# Designing a minibinder against an ArsR family transcriptional regulator

The target was an ArsR family transcriptional regulator from the FCB group.

Target sequence: MNNSIIEEYKLHANLMKALSHTTRLFIVNELAITPRCVNDLTKMVDVDISTMSKHLSILKNADIVCGKKQGNKIYYELKMKCVLDFFNCANKIIKTK

Starting binder sequence: MSKKERFRERAAEVVKELGGNPILQIIAELIINDDDFDDDDDDDDDVEILVQLFKTYAHLLNQ

Modelled complex:
Amino acid sequence: MNNSIIEEYKLHANLMKALSHTTRLFIVNELAITPRCVNDLTKMVDVDISTMSKHLSILKNADIVCGKKQGNKIYYELKMKCVLDFFNCANKIIKTK
Amino acid sequence: MSKKERFRERAAEVVKELGGNPILQIIAELIINDDDFDDDDDDDDDVEILVQLFKTYAHLLNQ
């Protein structure tokens, strides 16, 4: 197996790790609706700002979300919108009767 | 049992159910690379989420 294929699998593995947290799943679904800043998200989840910033950094480093400076705040938005399709597929597999 | 060991067991079951694809086993081992994976006091929900994401990925890869 060459190094280029292994690097692709590492990116896929990192994507799954980035999504494997209930708070980060909430963030992704909320950002699919509208861009949000850190303060908005901390109010919704009831975690401190440093914890929320860590979650957003994990999602940003996996290219799932991006931040855009708007005035004095950074608003995050969903960059990899196709993760929503991946979630729909996962739901079908979990619920398979 | 650690978070890594719990995931490794569940992932091995998924790989076996899907015909023992060696690529899936390699990806499972890449997921548990120890940079960030298992040092938090994460609950069982995080492991279950990861197992379900891996299972979804494995089904898509087999198509």

Every structure and outcome described here was predicted by computation, and none was measured.

## Trial 1: positions 52 and 54

The starting design was the first template, meaning the best design so far. Its third helix received Q to K at position 52 and F to M at position 54, where the old residues only grazed target I94 and M16, respectively. Predicted affinity fell, and the template was kept. K52 lay against I94 and M54 remained marginal, while binder I31 lost target M16, a loss that may have outweighed the gain.

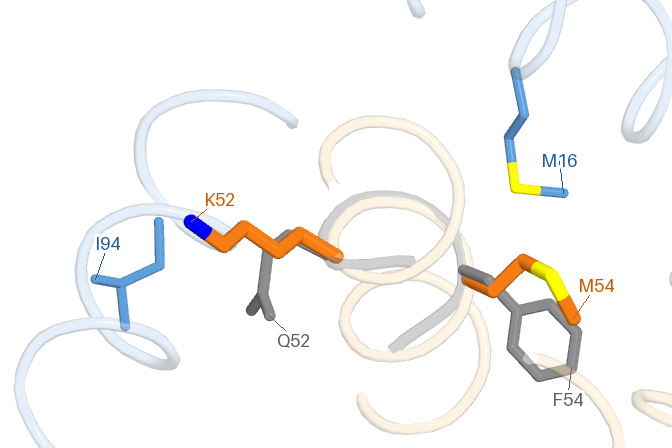
Q to K at position 52 and F to M at position 54, with old side chains gray, new ones orange, and target M16 and I94 blue. The close-ups each come from a single predicted structure, whose polar contacts are dashed; only those that persist from model to model count as bonds in the text.

## Trial 2: positions 26 and 30

Helix 2 received I to F at position 26 and L to A at position 30. I26 had scarcely reached target M1, whereas L30 rested on target Y9 and K10. The pair was predicted to be damaging and was dropped. F26 reached target I6 and Y9, but A30 only brushed target A13 and K17. The added ring apparently could not make up for the missing leucine.

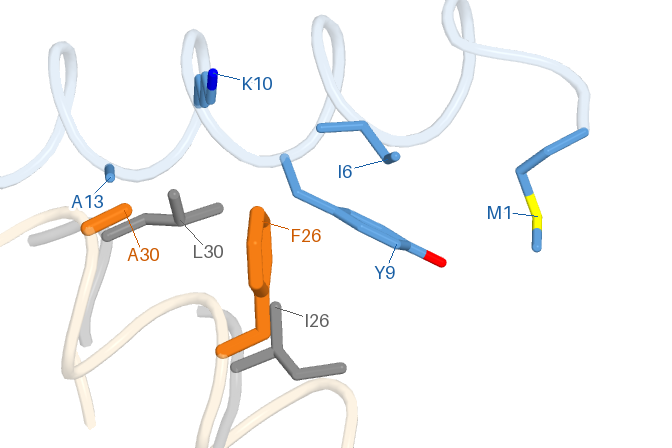
I to F at position 26 and L to A at position 30, with target M1, I6, Y9, K10 and A13.

## Trial 3: positions 30 and 57

The mutations were L to M at position 30, against target Y9 and K10, and Y to F at position 57, in helix 3. Y57 hydrogen-bonded to target H12 and contacted H12, M16 and F86. This design was predicted to bind far worse and was set aside. M30 kept both partners, while F57 lost the hydrogen bond and F86, making removal of the tyrosine hydroxyl the likelier cause.

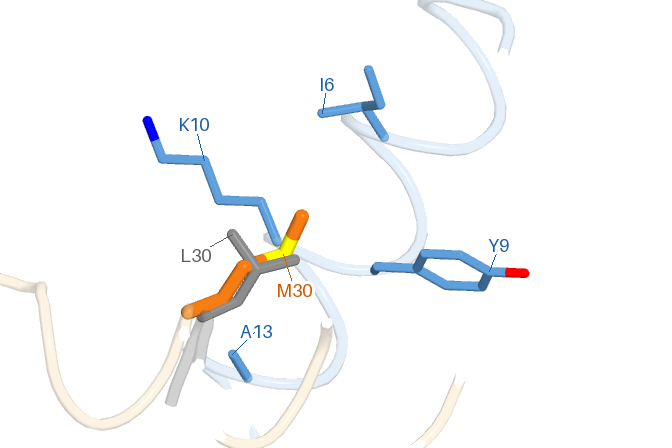
L to M at position 30, with target I6, Y9, K10 and A13.

## Trial 4: positions 49 and 60

Helix 3 received I to L at position 49 and L to Q at position 60. I49 touched target S20, H21, T22 and L25, and L60 touched target F86 and C89. A weaker binder was expected, so the template stood. L49 lost T22 and Q60 lost F86, although binder F54 gained target M16. Altered branching at one site and added polarity at the other may both have loosened the fit.

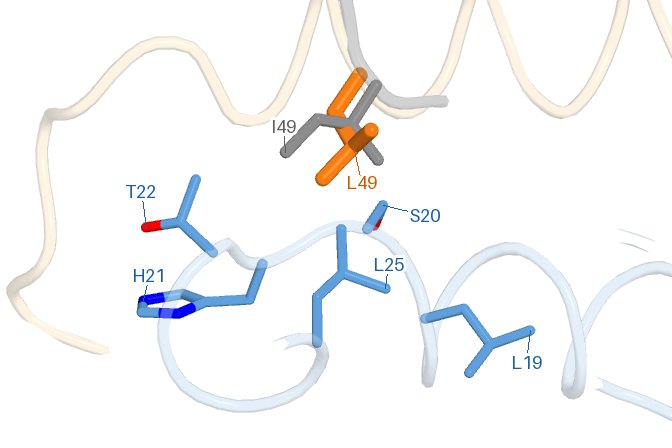
I to L at position 49, with target L19, S20, H21, T22 and L25.

## Trial 5: positions 42 and 55

This trial combined D to I at position 42, a loop site without a stable target partner, and K to R at position 55, where helix 3 met target I93. Predicted affinity rose, and this design became the template. I42 still had no lasting contact, and R55 kept I93 while approaching the like charge of target K97. Target S20 gained binder D46 as a partner and lost binder L53. These contacts did not explain the improvement.

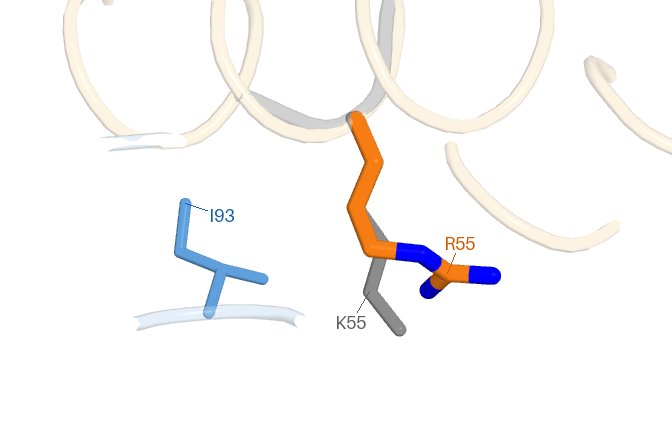
K to R at position 55, with target I93.

## Trial 6: positions 30 and 53

Next came L to G at position 30 and L to Q at position 53. L30 covered target Y9 and K10, and L53, in helix 3, sat among target M16, L19 and F86. By the model, the variant was much less likely to bind, and it was discarded. G30 made no stable contact, Q53 lost F86 despite hydrogen-bonding to the L19 backbone, and binder I49 lost target L25. Reduced hydrophobic burial probably hurt, and glycine may also have destabilized helix 2.

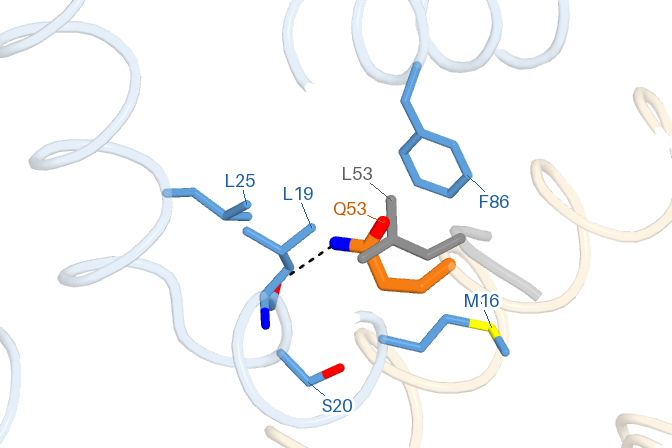
L to Q at position 53, with target M16, L19, S20, L25 and F86.

## Trial 7: positions 37 and 52

The binder received F to Y at position 37, in the loop, and Q to L at position 52. In this template, F37 only skimmed target K17, as Q52 did target I94. The pair was predicted to be advantageous and was carried into a new template. Y37 settled against K17, and L52 against target A90 and I94. Leucine plausibly suited that nonpolar patch better than glutamine, though either mutation could have supplied the gain.

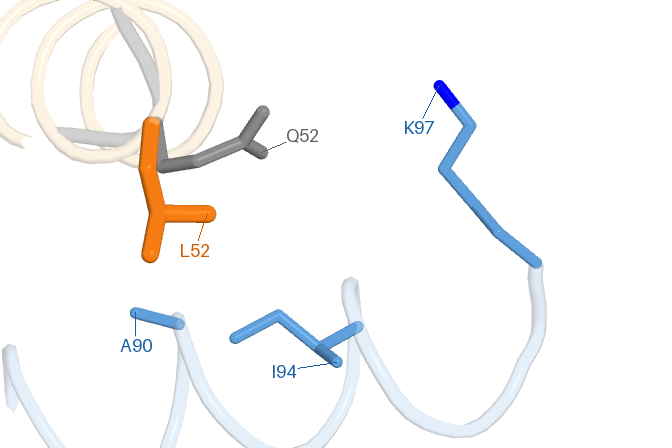
Q to L at position 52, with target A90, I94 and K97.

## Trial 8: positions 30 and 37

L to S at position 30 accompanied Y to F at position 37. The leucine had contacted target Y9 and K10, and the tyrosine target K17. Predicted affinity fell sharply, and neither mutation was kept. S30 made only glancing contacts, and F37 none that lasted. Binder I31 lost target M16 and its backbone hydrogen bond to K17, and binder R55 lost target I93. New contacts from binder D34 to K17 and binder D46 to target T22 apparently could not replace the lost packing.

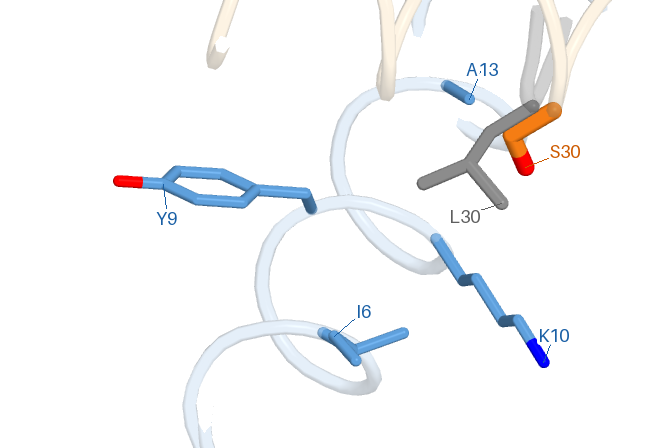
L to S at position 30, with target I6, Y9, K10 and A13.

## Trial 9: positions 54 and 57

The mutations were F to Y at position 54, at the edge of target M16, and Y to E at position 57, against target H12, M16 and F86. The design was predicted to bind worse, leaving the template unchanged. Y54 engaged M16 more fully. E57 kept M16 and the H12 hydrogen bond but lost F86, and binder I31 lost its bond to target K17. A hydrogen bond alone seemed an incomplete substitute for tyrosine.

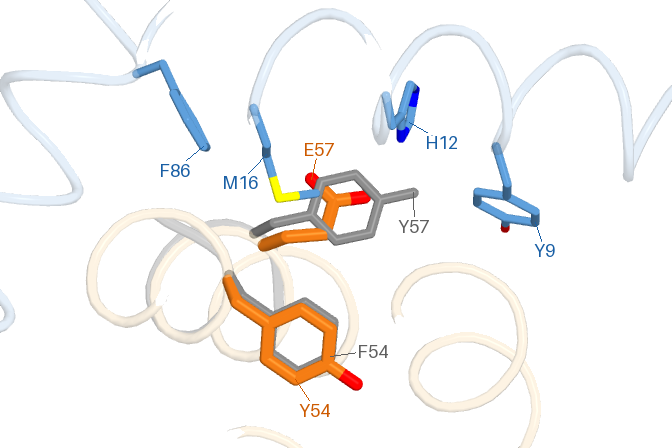
F to Y at position 54 and Y to E at position 57, with target Y9, H12, M16 and F86.

## Trial 10: positions 27 and 57

I to V at position 27, where helix 2 touched target Y9, was paired with Y to L at position 57, beside target H12, M16 and F86. A much weaker binder was expected, and the pair was dropped. V27 retained Y9, but L57 lost F86 and the H12 hydrogen bond, and binder I31 lost its bond to target K17. Hydrophobicity alone was probably insufficient at position 57.

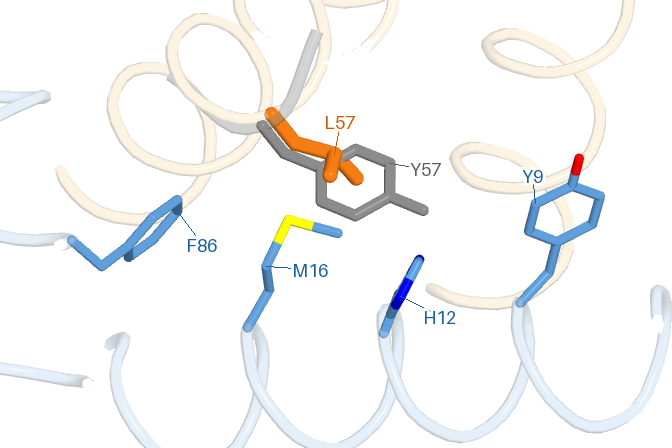
Y to L at position 57, with target Y9, H12, M16 and F86.

## Trial 11: positions 49 and 57

Helix 3 received I to T at position 49 and Y to K at position 57. I49 had spanned target S20, H21, T22 and L25, and Y57 target H12, M16 and F86. The combination was predicted to be severely damaging and was not kept. T49 retained only S20, and K57 hydrogen-bonded to H12 but missed F86. Lost packing likely outweighed a new hydrogen bond from binder D46 to the T22 backbone.

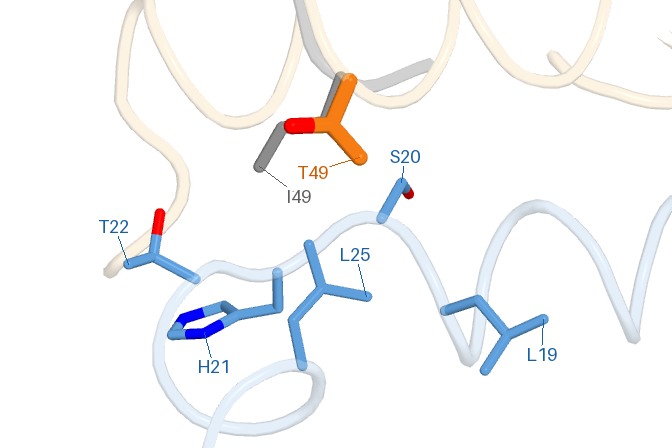
I to T at position 49, with target L19, S20, H21, T22 and L25.

## Trial 12: positions 37 and 46

This trial made Y to K at position 37 and D to Y at position 46. Y37 leaned on target K17, and D46, in helix 3, on target loop residues S20 and H21. Predicted affinity fell, so the template remained. K37 had no stable partner, Y46 kept only S20, and binder I31 lost target M16 and its K17 hydrogen bond. Binder D43 gained contacts with target H21 and T22, apparently too little to offset the loosening around K17.

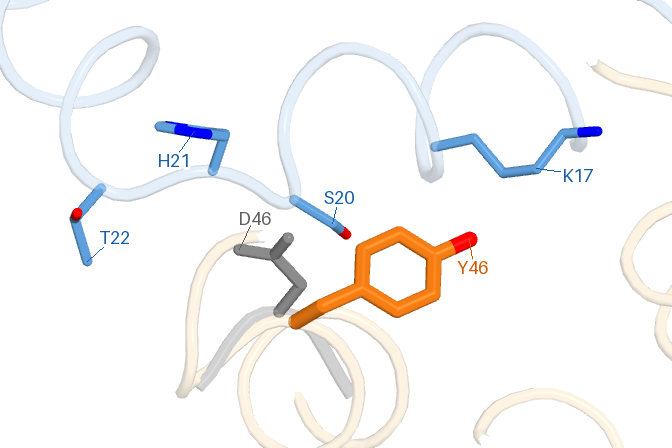
D to Y at position 46, with target K17, S20, H21 and T22.

## Trial 13: positions 49 and 57

I to D at position 49 came with Y to I at position 57. The old isoleucine contacted target S20 through T22 and L25, and the tyrosine target H12, M16 and F86. The model made this design far less likely to bind, and it was discarded. It could not be placed reliably on the target, so its contacts were unknown. Burying a charge and removing a hydrogen bond were both plausible costs.

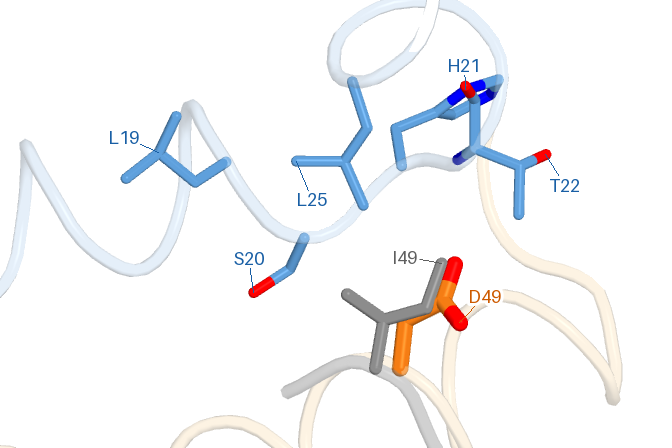
I to D at position 49, with target L19, S20, H21, T22 and L25.

## Trial 14: positions 57 and 60

The mutations were Y to G at position 57 and L to F at position 60. Both old residues touched target F86, with Y57 also meeting target H12 and M16, and L60 target C89. Predicted affinity fell steeply, and the template was retained. No dependable bound structure emerged. Glycine presumably left a gap and weakened the helix, while the effect of F60 could not be separated.

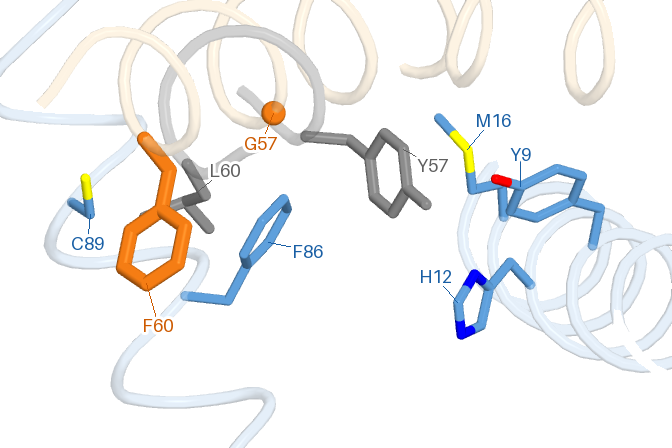
Y to G at position 57 and L to F at position 60, with target Y9, H12, M16, F86 and C89.

## Trial 15: positions 46 and 50

Helix 3 received D to E at position 46 and L to V at position 50. D46 adjoined target S20 and H21, and L50 target M16 and S20. The variant was predicted to bind much worse and was set aside. E46 hydrogen-bonded to H21 but left S20, V50 lost M16, and binder I31 lost its bond to target K17. Even within a chemical class, side-chain length seemed to matter.

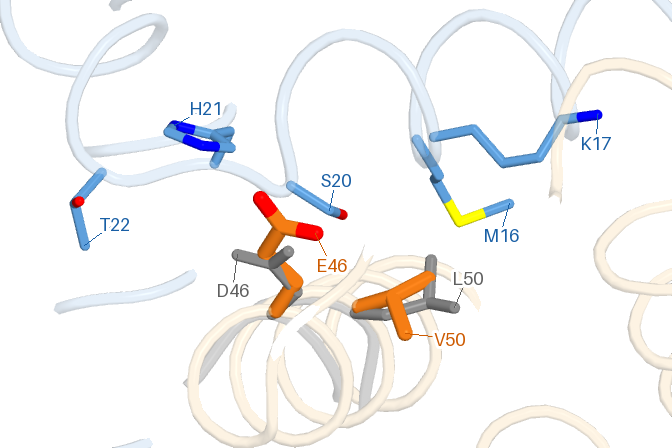
D to E at position 46 and L to V at position 50, with target M16, K17, S20, H21 and T22.

## Trial 16: positions 31 and 37

I to V at position 31, in helix 2, accompanied Y to H at position 37. I31 contacted target A13, M16 and K17, with a backbone hydrogen bond to K17, which Y37 also touched. The pair was predicted to be strongly damaging and was dropped. V31 lost M16 and the hydrogen bond, and H37 held no lasting contact. The smaller side chains probably covered this surface less well.

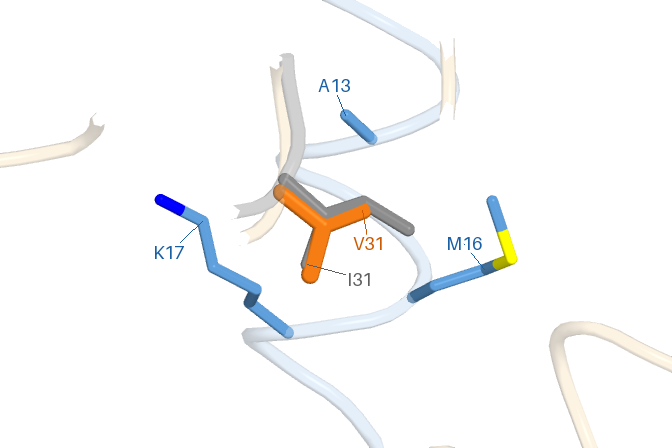
I to V at position 31, with target A13, M16 and K17.

## Trial 17: positions 37 and 46

The binder received Y to E at position 37, beside target K17, and D to Y at position 46, beside target S20 and H21. It was expected to be a weaker binder, and the template stood. E37 formed no stable contact, Y46 lost H21, and binder I31 lost target M16 and its K17 hydrogen bond. As in trial 12, the cost may have come from removing Y37, adding Y46, or both.

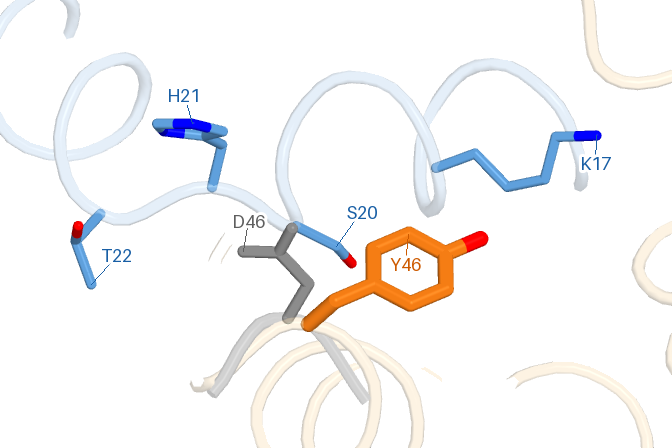
D to Y at position 46, with target K17, S20, H21 and T22.

## The resulting design

The best design came from trial 7 and was predicted to bind far better than the start. It carried F to Y at position 37, D to I at position 42, Q to L at position 52 and K to R at position 55. Its confidently modelled interface included a salt bridge between binder D34 and target K17.

Final binder sequence: MSKKERFRERAAEVVKELGGNPILQIIAELIINDDDYDDDDIDDDDVEILVLLFRTYAHLLNQ

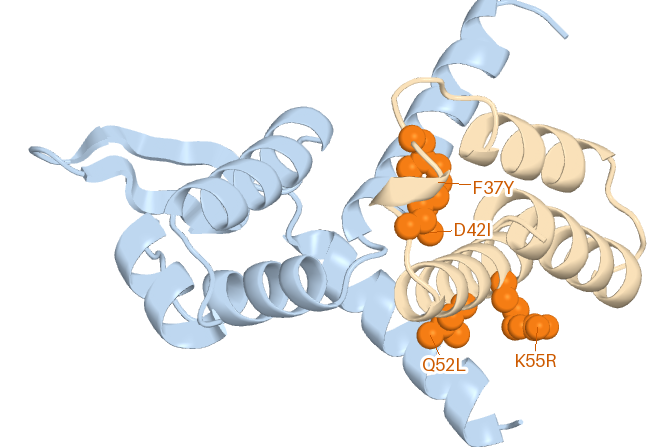
The final complex, with the target pale blue, the binder pale orange, and side chains differing from the start as orange spheres.

## What the target wanted from a binder

The predictions favored a hydrophobic face on binder helix 3: I49 against target S20 through T22 and L25, L50 and L53 around target M16, and L52, T56 and L60 along the target helix running from F86 to I94. At binder position 57 they favored tyrosine, the only residue tried there that both hydrogen-bonded to target H12 and reached F86.

On helix 2, they favored leucine at position 30 against target Y9 and K10, and isoleucine at position 31 against target A13, M16 and K17. Binder Y37 beside K17 and binder D46 beside target H21 completed the preferred arrangement.

Predicted affinity fell in designs that shortened these aliphatic side chains or made them polar, replaced Y57 or D46, or put either charge at position 37. New hydrogen bonds did not rescue designs that lost packing. Because every trial changed two residues, each single-position preference remained an inference.